# Side chains at the interface of a minibinder and a CBS domain protein

The target is a CBS domain-containing protein from a Bdellovibrionales bacterium, or possibly one domain of it. Its site is mostly helical and mixes nonpolar patches with charged side chains.

Target sequence: MAETTGLAAKEVEAIMMSSMSSESVEMGVETSKENRKQMKSWSGSPRVRELMTREVFALYEDDTIKFLSDLMKWQRIRHVPVVDQNNHLVGLVSHRGLLEALATSLSAGGEGSLDGQISQSREIAIEEIMQRDPLTVGPDTLLAEAAEIMFTRKFGCLPVVEQGNLVGIITEADFVRSFYQWEVYFG

Starting binder sequence: MKERKEEFKEFLIEMIIDNMRFNIDKLEKLEKQGNGDADEVIEFIEEILEELEEELEIVLKSN

Co-folded model of the target and the binder:
């Protein structure tokens, strides 16, 4: 494990830099052609609502870390917005924040087994680990602007809010899955 | 505008790798403790790493 971890990180970065050659233009024409038809329906300056995830799995402040962990695992998501009873955004939790909270519990306690420490962490409310007042965008925000914010601020997720109500999220995974459409966004 | 697309592609790759490093580091620490009592946390990390590998392949092959 340790060998793989150290070596993989360094080699992955080097491989990525060498693999980012510019041969994509002509060789991918057939696939890009179909995708470009889709992109043309995004004419002009595409907005966040055109890429955002609309079926958002949100939780409440008093939901537990246990449920958060299960939700992230079951739905294969790494970011969960936190809302109040009126669907107003009050926070955001990432897998990194969850793992850091679990690590803190392990470090603070030496009493009992590791399973006991994890069991105690499962009862902690999400509001105790969530990022409060996360930066948000609107559904009409330009997609390029949202990407610029994520790029410059190094955010993996921006909740999408309209008049205080959570209406979606936009994540790095959303951009990854639509990467071939990026010329429309930035061109 | 192609410069910004390439910059954002590099950003996505960087974020994916950073997330992989974060998760690998956590996994390594749990395994160094030499105890399997954290199986649920280890499984969570392994699923995240699998997702990150899939995303990295998408970005690298979509040139």
């Amino acid at each position: 494990m340790a060998e793989t971890t150290g070596l993989a990180a360094k080699e992955v970065e080097a491989i990525m830099m060498s693999s980012m050659s510019s041969e994509s233009v002509e060789m991918g024409v057939e696939t890009s052609k179909e995708n470009r038809k889709q992109m043309k329906s995004w004419s002009g300056s595409p907005r966040v609502r055109e890429l955002m995830t609309r079926e958002v799995f949100a939780l409440y402040e008093d939901d537990t870390i246990k449920f958060l962990s299960d939700l992230m695992k079951w739905q294969r998501i790494r970011h969960v917005p936190v809302v109040d009873q009126n669907n107003h955004l009050v926070g955001l939790v990432s897998h990194r924040g969850l793992l850091e909270a679990l690590a803190t519990s392990l470090s603070a306690g030496g009493e009992g087994s590791l399973d006991g420490q994890i069991s105690q962490s499962r009862e902690i409310a999400i509001e105790e680990i969530m990022q409060r007042d996360p930066l948000t965008v609107g559904p009409d925000t330009l997609l390029a602007e949202a990407a610029e914010i994520m790029f410059t601020r190094k955010f993996g997720c921006l909740p999408v809010v309209e008049q205080g109500n959570l209406v979606g999220i936009i994540t790095e995974a959303d951009f990854v899955r639509s990467f071939y459409q990026w010329e429309v966004y930035f061109g | 505008m192609k410069e910004r697309k390439e910059e954002f592609k590099e950003f996505l790759i960087e974020m994916i790798i950073d997330n992989m490093r974060f998760n690998i580091d956590k996994l390594e620490k749990l395994e160094k403790q030499g105890n399997g009592d954290a199986d649920e946390v280890i499984e969570f990390i392994e699923e995240i790493l699998e997702e990150l590998e899939e995303e990295l392949e998408i970005v690298l092959k979509s040139n």

All structures and binding outcomes described here are computed, not measured.

The binder has 63 residues and two helices. Helix 1 runs past target F151, E172 and R96, while helix 2 passes target K73, R76 and V176. Each mutant is made from, and compared with, the best design so far, called the working design.

## 1. E40M

The calculation strongly disfavors E40M. Binder E40, in helix 2, has no lasting contact with the target, yet the mutant cannot be placed with confidence. Methionine removes a negative charge, but no lost contact explains the result.

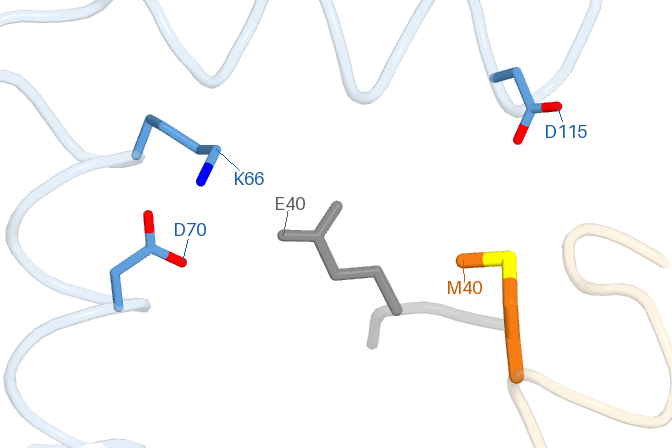
E40M overlaid on the earlier pose, with the old side chain gray, the new one orange and target K66, D70 and D115 blue. In every panel, a dashed line is a polar contact in that particular model; the discussion ignores those that don't recur across predictions.

## 2. I58E

I58E is heavily disfavored. Binder I58, late in helix 2, rests against target V176, and with glutamate no reliable binding arrangement emerges. A carboxylate probably makes a poor neighbor for valine, which offers nothing to replace the water it displaces.

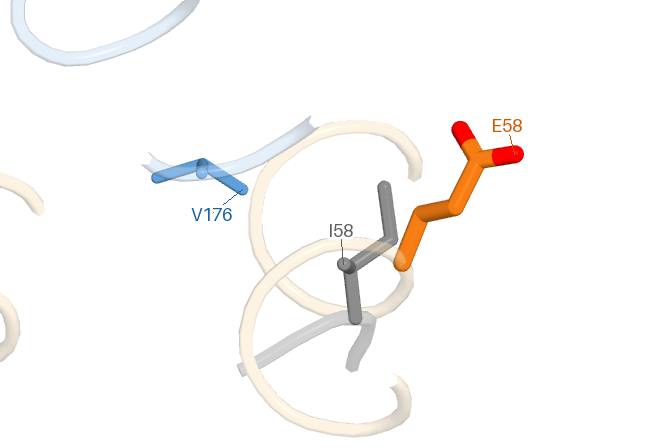
I58E beside target V176.

## 3. F8S, E28Q and L30I

Together, F8S, E28Q and L30I are disfavored by a wide margin. In helix 1, F8 nestles among target A147, F151, F175, W182 and F186, whereas binder E28 and L30 only graze the surface. The mutant's placement is uncertain. Losing the large ring is the likeliest cause, although that replacement is not tested alone.

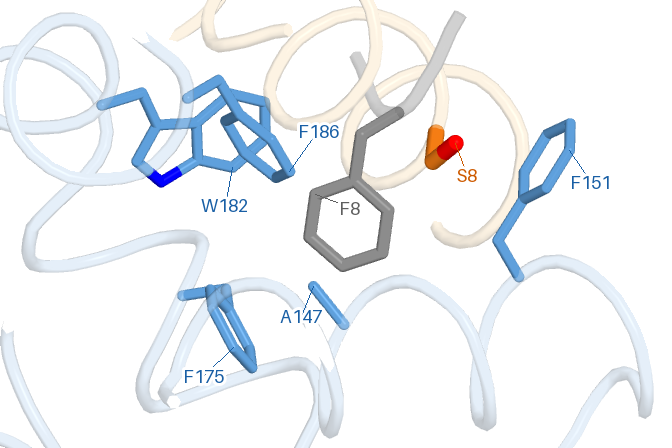
F8S among target A147, F151, F175, W182 and F186.

## 4. I17V, F22R and E28P

The mutant carrying I17V, F22R and E28P is strongly disfavored. Binder I17 originally touches target M16, and binder F22 lies against target R96, L99 and E100. No dependable complex is predicted afterward. Arginine may be repelled by target R96, and proline may disrupt helix 1, but these effects cannot be separated.

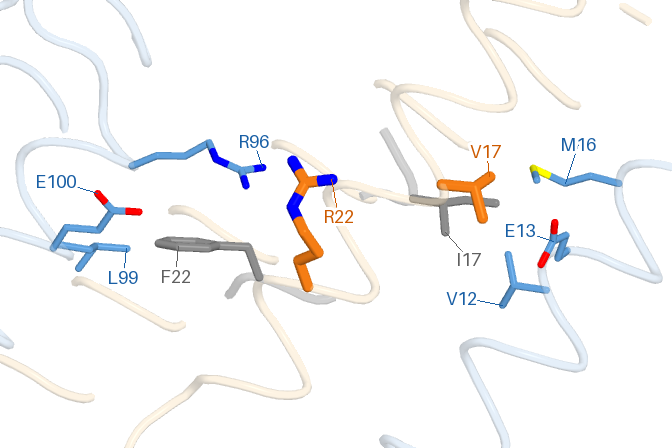
F22R and I17V with target M16, R96, L99 and E100.

## 5. E10K

E10K is also sharply disfavored. Binder E10, in helix 1, has no consistent partner on the target, yet reversing its charge leaves the binding mode unresolved. The contacts do not explain why.

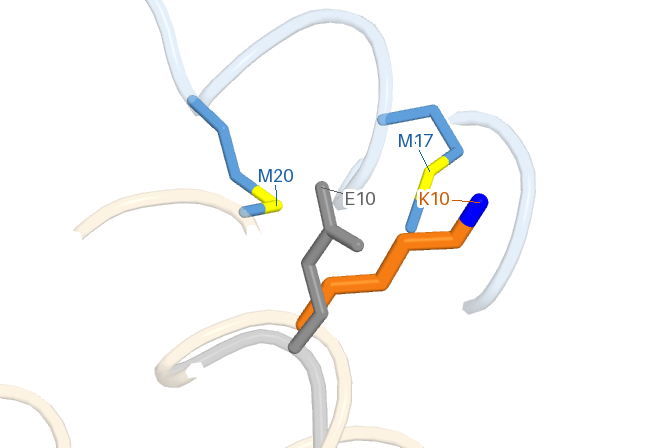
E10K near target M17 and M20.

## 6. E10Q, L12I and E43Q

Combining E10Q, L12I and E43Q gives a heavily disfavored mutant. Binder L12 fits against target E172, F175 and V176, and binder E43 forms a salt bridge with target K73. The mutant has no trustworthy placement. Neutralizing that bridge or branching the side chain closer to the backbone at position 12 could hurt, as could losing the charge of E10.

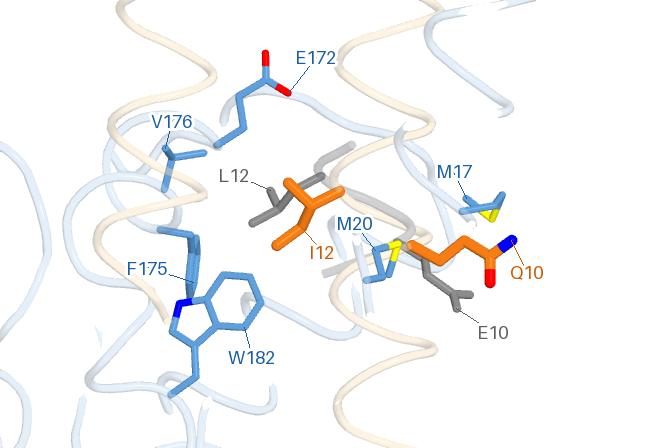
L12I and E10Q with target M17, M20, E172, F175 and V176.

## 7. N19D, L60K and S62A

N19D, L60K and S62A are strongly disfavored as a set. Binder N19 hydrogen-bonds to target R96 and E172, while binder L60 and S62 touch target M16 and F179, respectively. The mutant complex is too uncertain to read. An acid near target E172, or a charge against target M16, is a plausible cause.

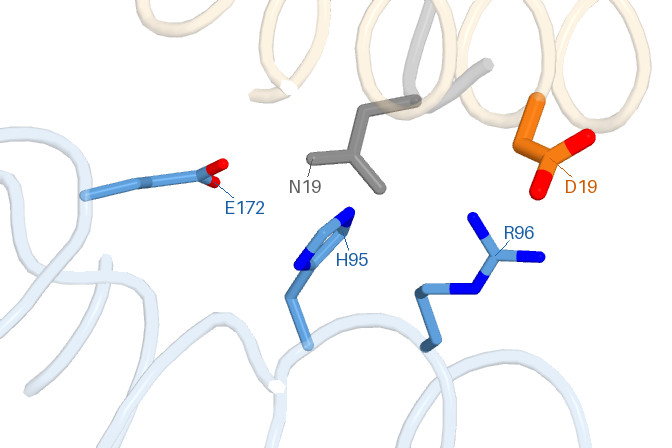
N19D with target H95, R96 and E172.

## 8. E31F, E43W and E47K

With E31F, E43W and E47K, the design is greatly disfavored. Binder E31 has no regular target contact, but E43 and E47 in helix 2 both meet target K73. No convincing pose remains. Removing a salt bridge and setting a lysine beside the target's lysine probably spoils the local charge match.

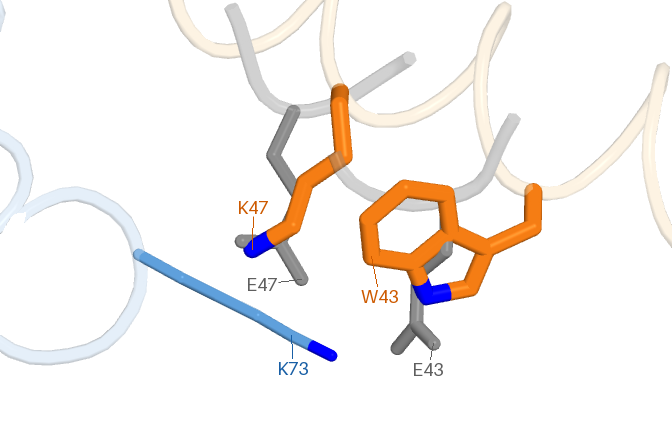
E43W and E47K around target K73.

## 9. L12H

The calculation disfavors L12H by a large margin. Leucine in helix 1 contacts target E172, F175 and V176, and with histidine the binder cannot be reliably positioned. This single replacement suggests that a polar ring is a poor substitute for an aliphatic side chain here.

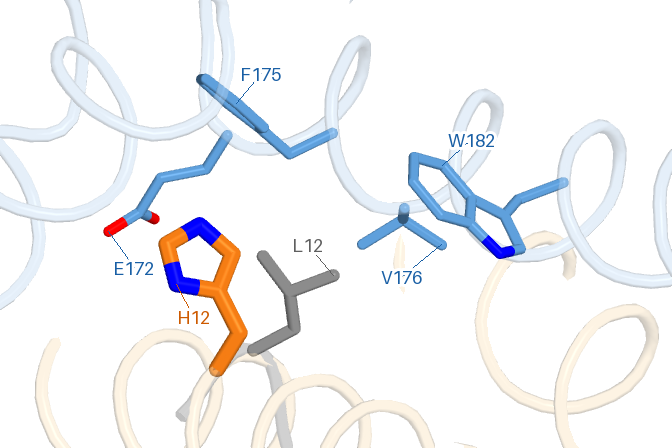
L12H with target E172, F175, V176 and W182.

## 10. E40D, E47I and S62A

E40D, E47I and S62A are favored by the calculation, and all three enter the working design. Binder D40 makes a salt bridge with target R122 that the longer glutamate lacks. Binder I47 keeps the contact with target K73 and adds R76, probably using the hydrocarbon stems of these basic residues. In the binder's terminal loop, A62 touches target E183 as well as F179.

Elsewhere, binder D37 gains contact with target I118, binder K5 leaves target F179, and binder E54 loses its bridge to target R76. No single replacement can take the credit.

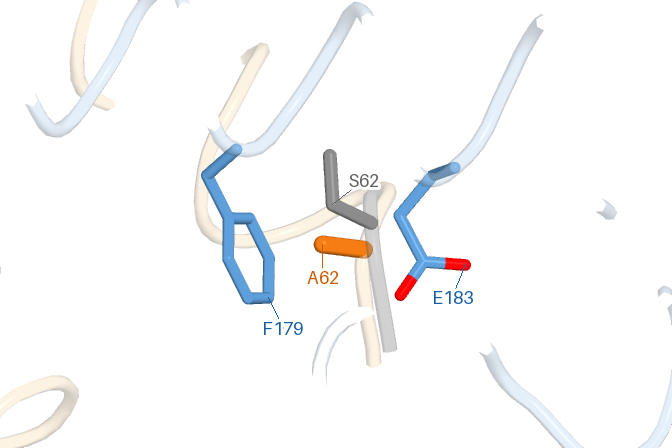
S62A with target F179 and E183.

## 11. F44L

The calculation favors F44L, which is carried forward. In helix 2, phenylalanine touches target M72, K73, H95, L98 and L99. Leucine keeps only M72 and K73, while binder I48 gains contact with target R78. The smaller side chain may let the helix settle more comfortably, so touching more residues need not mean a better fit.

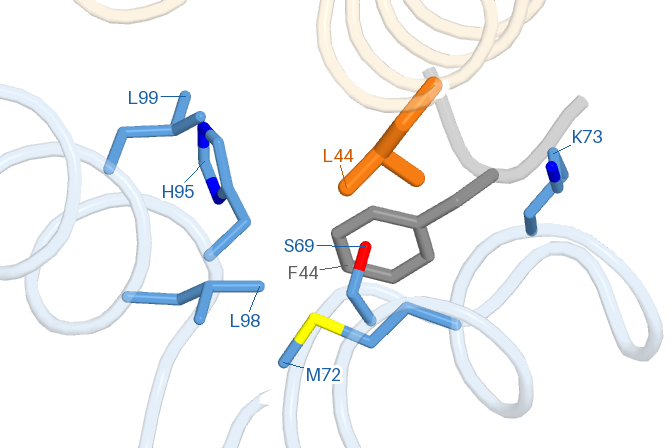
F44L with target M72, K73, H95, L98 and L99.

## 12. R4E

R4E is neither favored nor disfavored to any clear degree, and the working design keeps arginine. Early in helix 1, R4 forms a salt bridge with target E148. Glutamate finds no steady partner, and the pose shifts. The bridge appears dispensable, perhaps because water competes well for charges near the end of a helix.

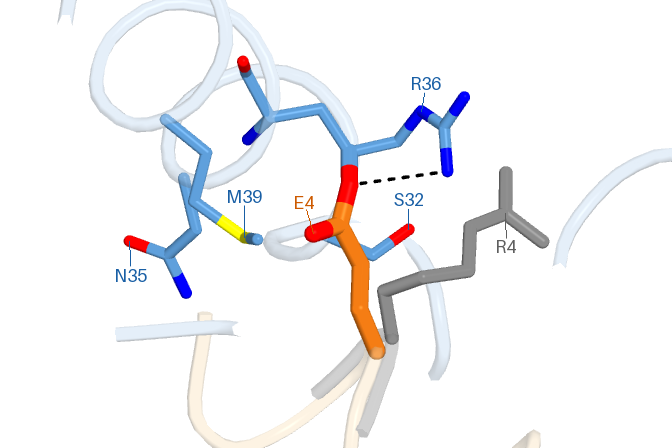
R4E with target S32, N35, R36 and M39.

## 13. F8L, N19D and R21E

The helix 1 replacements F8L, N19D and R21E are disfavored. Binder F8 contacts target A147, F151, F175 and W182, of which leucine retains only W182. Binder D19 turns a hydrogen bond with target R96 into a salt bridge, and position 21 has no firm contact either way. The thinner packing at position 8 may outweigh the new bridge, though the replacements are not isolated.

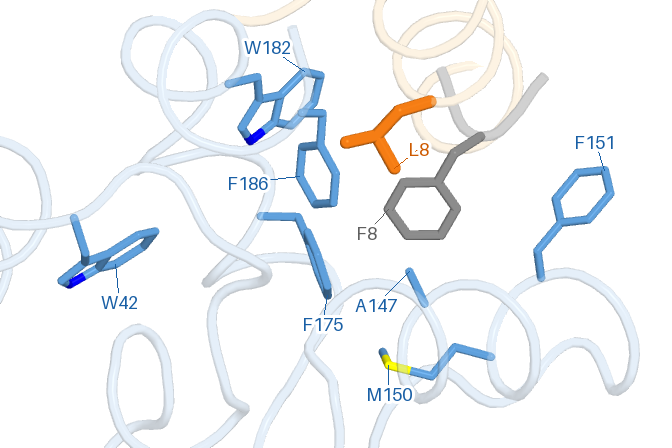
F8L among target A147, F151, F175 and W182.

## 14. E55K

E55K is disfavored by the calculation. In helix 2, E55 pairs with target R78, although it also lies near the like charge of target E172. Lysine still touches target A173 and V176 but loses the bridge. The pose shifts, and binder I47 and E51 no longer lie against target R76. Pairing with arginine seems to matter more than relieving the repulsion between acids.

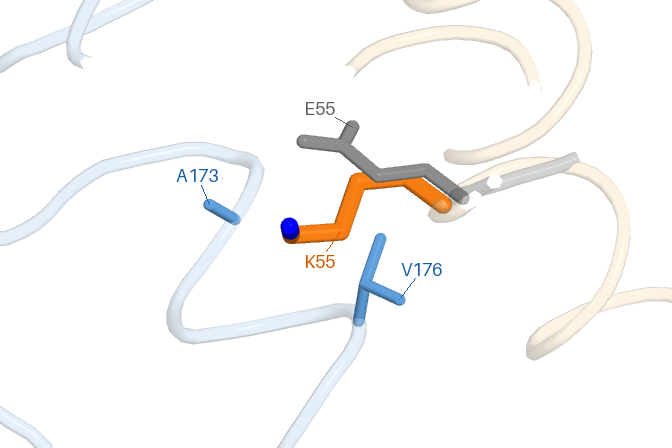
E55K beside target A173 and V176.

## 15. D18Y

The calculation disfavors D18Y. Aspartate in helix 1 forms a salt bridge with target R96, whereas tyrosine merely leans on it. Binder L12 gains contact with target F175, but the added packing apparently does not repay the lost charge pair.

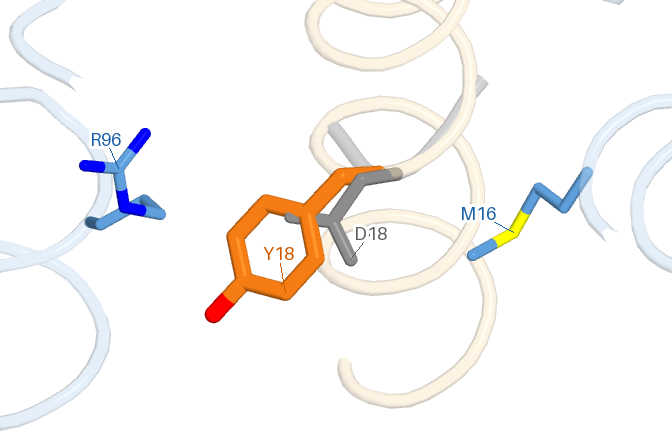
D18Y with target M16 and R96.

## 16. F22Y

F22Y comes out about even and is not kept. Both rings lie against target R96 and L99. Tyrosine adds hydrogen bonds to target E100 and the backbone of target R96. These may bring little net gain because the hydroxyl must give up bonds to water to make them.

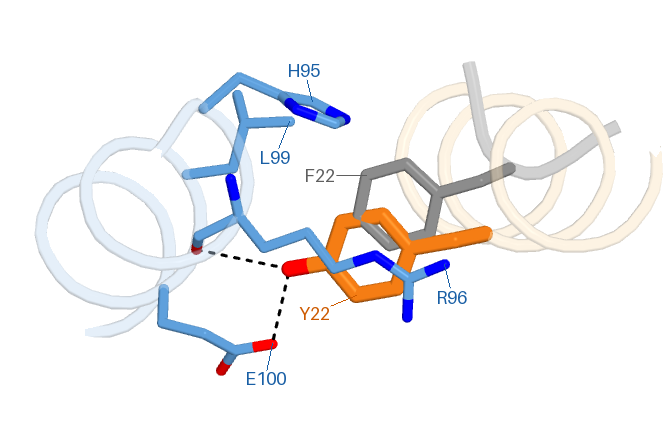
F22Y with target H95, R96, L99 and E100.

## 17. I16Y, R21L and E54L

I16Y, R21L and E54L are favored together and join the working design. In helix 1, I16 only brushes target E172 and V176, while the larger tyrosine sits against both. Neither new leucine has a steady target contact.

The pose shifts, and binder E55 gains a bridge to target R177. Binder E51 loses its bridge to target R78, and binder K9 leaves target F179. Filling space with tyrosine is an appealing explanation, but the leucines may contribute indirectly.

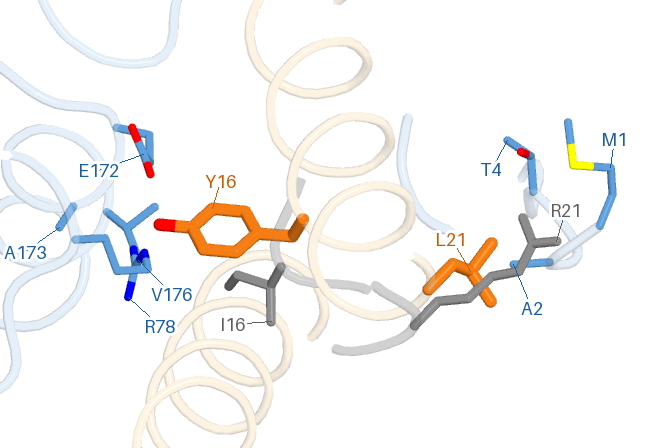
I16Y and R21L with target residues including R78, E172, A173 and V176.

## 18. L12E, L21V and A62R

L12E, L21V and A62R are strongly disfavored, leaving the working design unchanged. Of the replaced residues, only L12 consistently touches the target, at E172. The mutant yields no credible arrangement. Repulsion between glutamates is a reasonable suspect, consistent with the sensitivity seen for L12H, though the other replacements may share the blame.

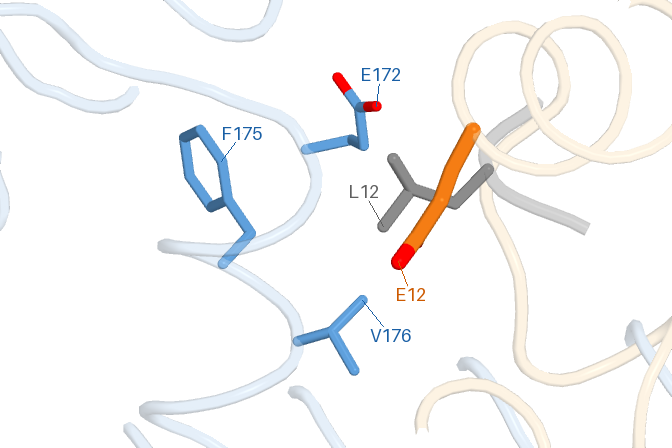
L12E with target E172, F175 and V176.

## The resulting design

Mutant 17 is the best overall, and the calculation favors it greatly over the start. It carries I16Y, R21L, E40D, F44L, E47I, E54L and S62A.

Final binder sequence: MKERKEEFKEFLIEMYIDNMLFNIDKLEKLEKQGNGDADDVIELIEIILEELELELEIVLKAN

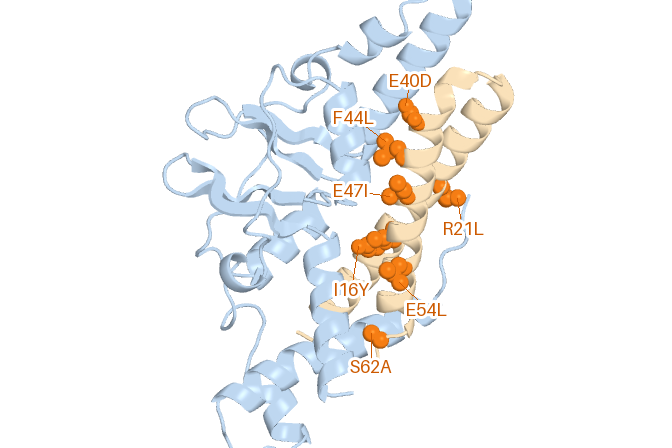
The whole final complex, with the target pale blue, the binder pale orange and side chains that differ from the start as orange spheres.

## What this target wants from a binder

On helix 1, the predictions favor designs with large nonpolar or aromatic side chains: F8 against target A147 and F175, L12 and Y16 against target E172, and phenylalanine or tyrosine at position 22 beside target L99. They also favor an acid at binder position 18, paired with target R96.

On helix 2, they favor acids facing the target's basic residues, with D40, E43 and E55 meeting target R122, K73 and R78, respectively. Aliphatic residues lie between them, with leucine preferred to phenylalanine at position 44 and I47 along target K73 and R76. Single replacements support the choices at binder positions 12, 18, 44, 55 and 58, whereas support for F8, Y16, D40, E43 and I47 comes from combined changes.

The predictions argue against shrinking binder F8, placing polar or charged side chains at positions 12 or 58, and giving up the acids at 18 or 55. They also warn against E10K and E40M, so a residue without a steady target contact is not necessarily free to change.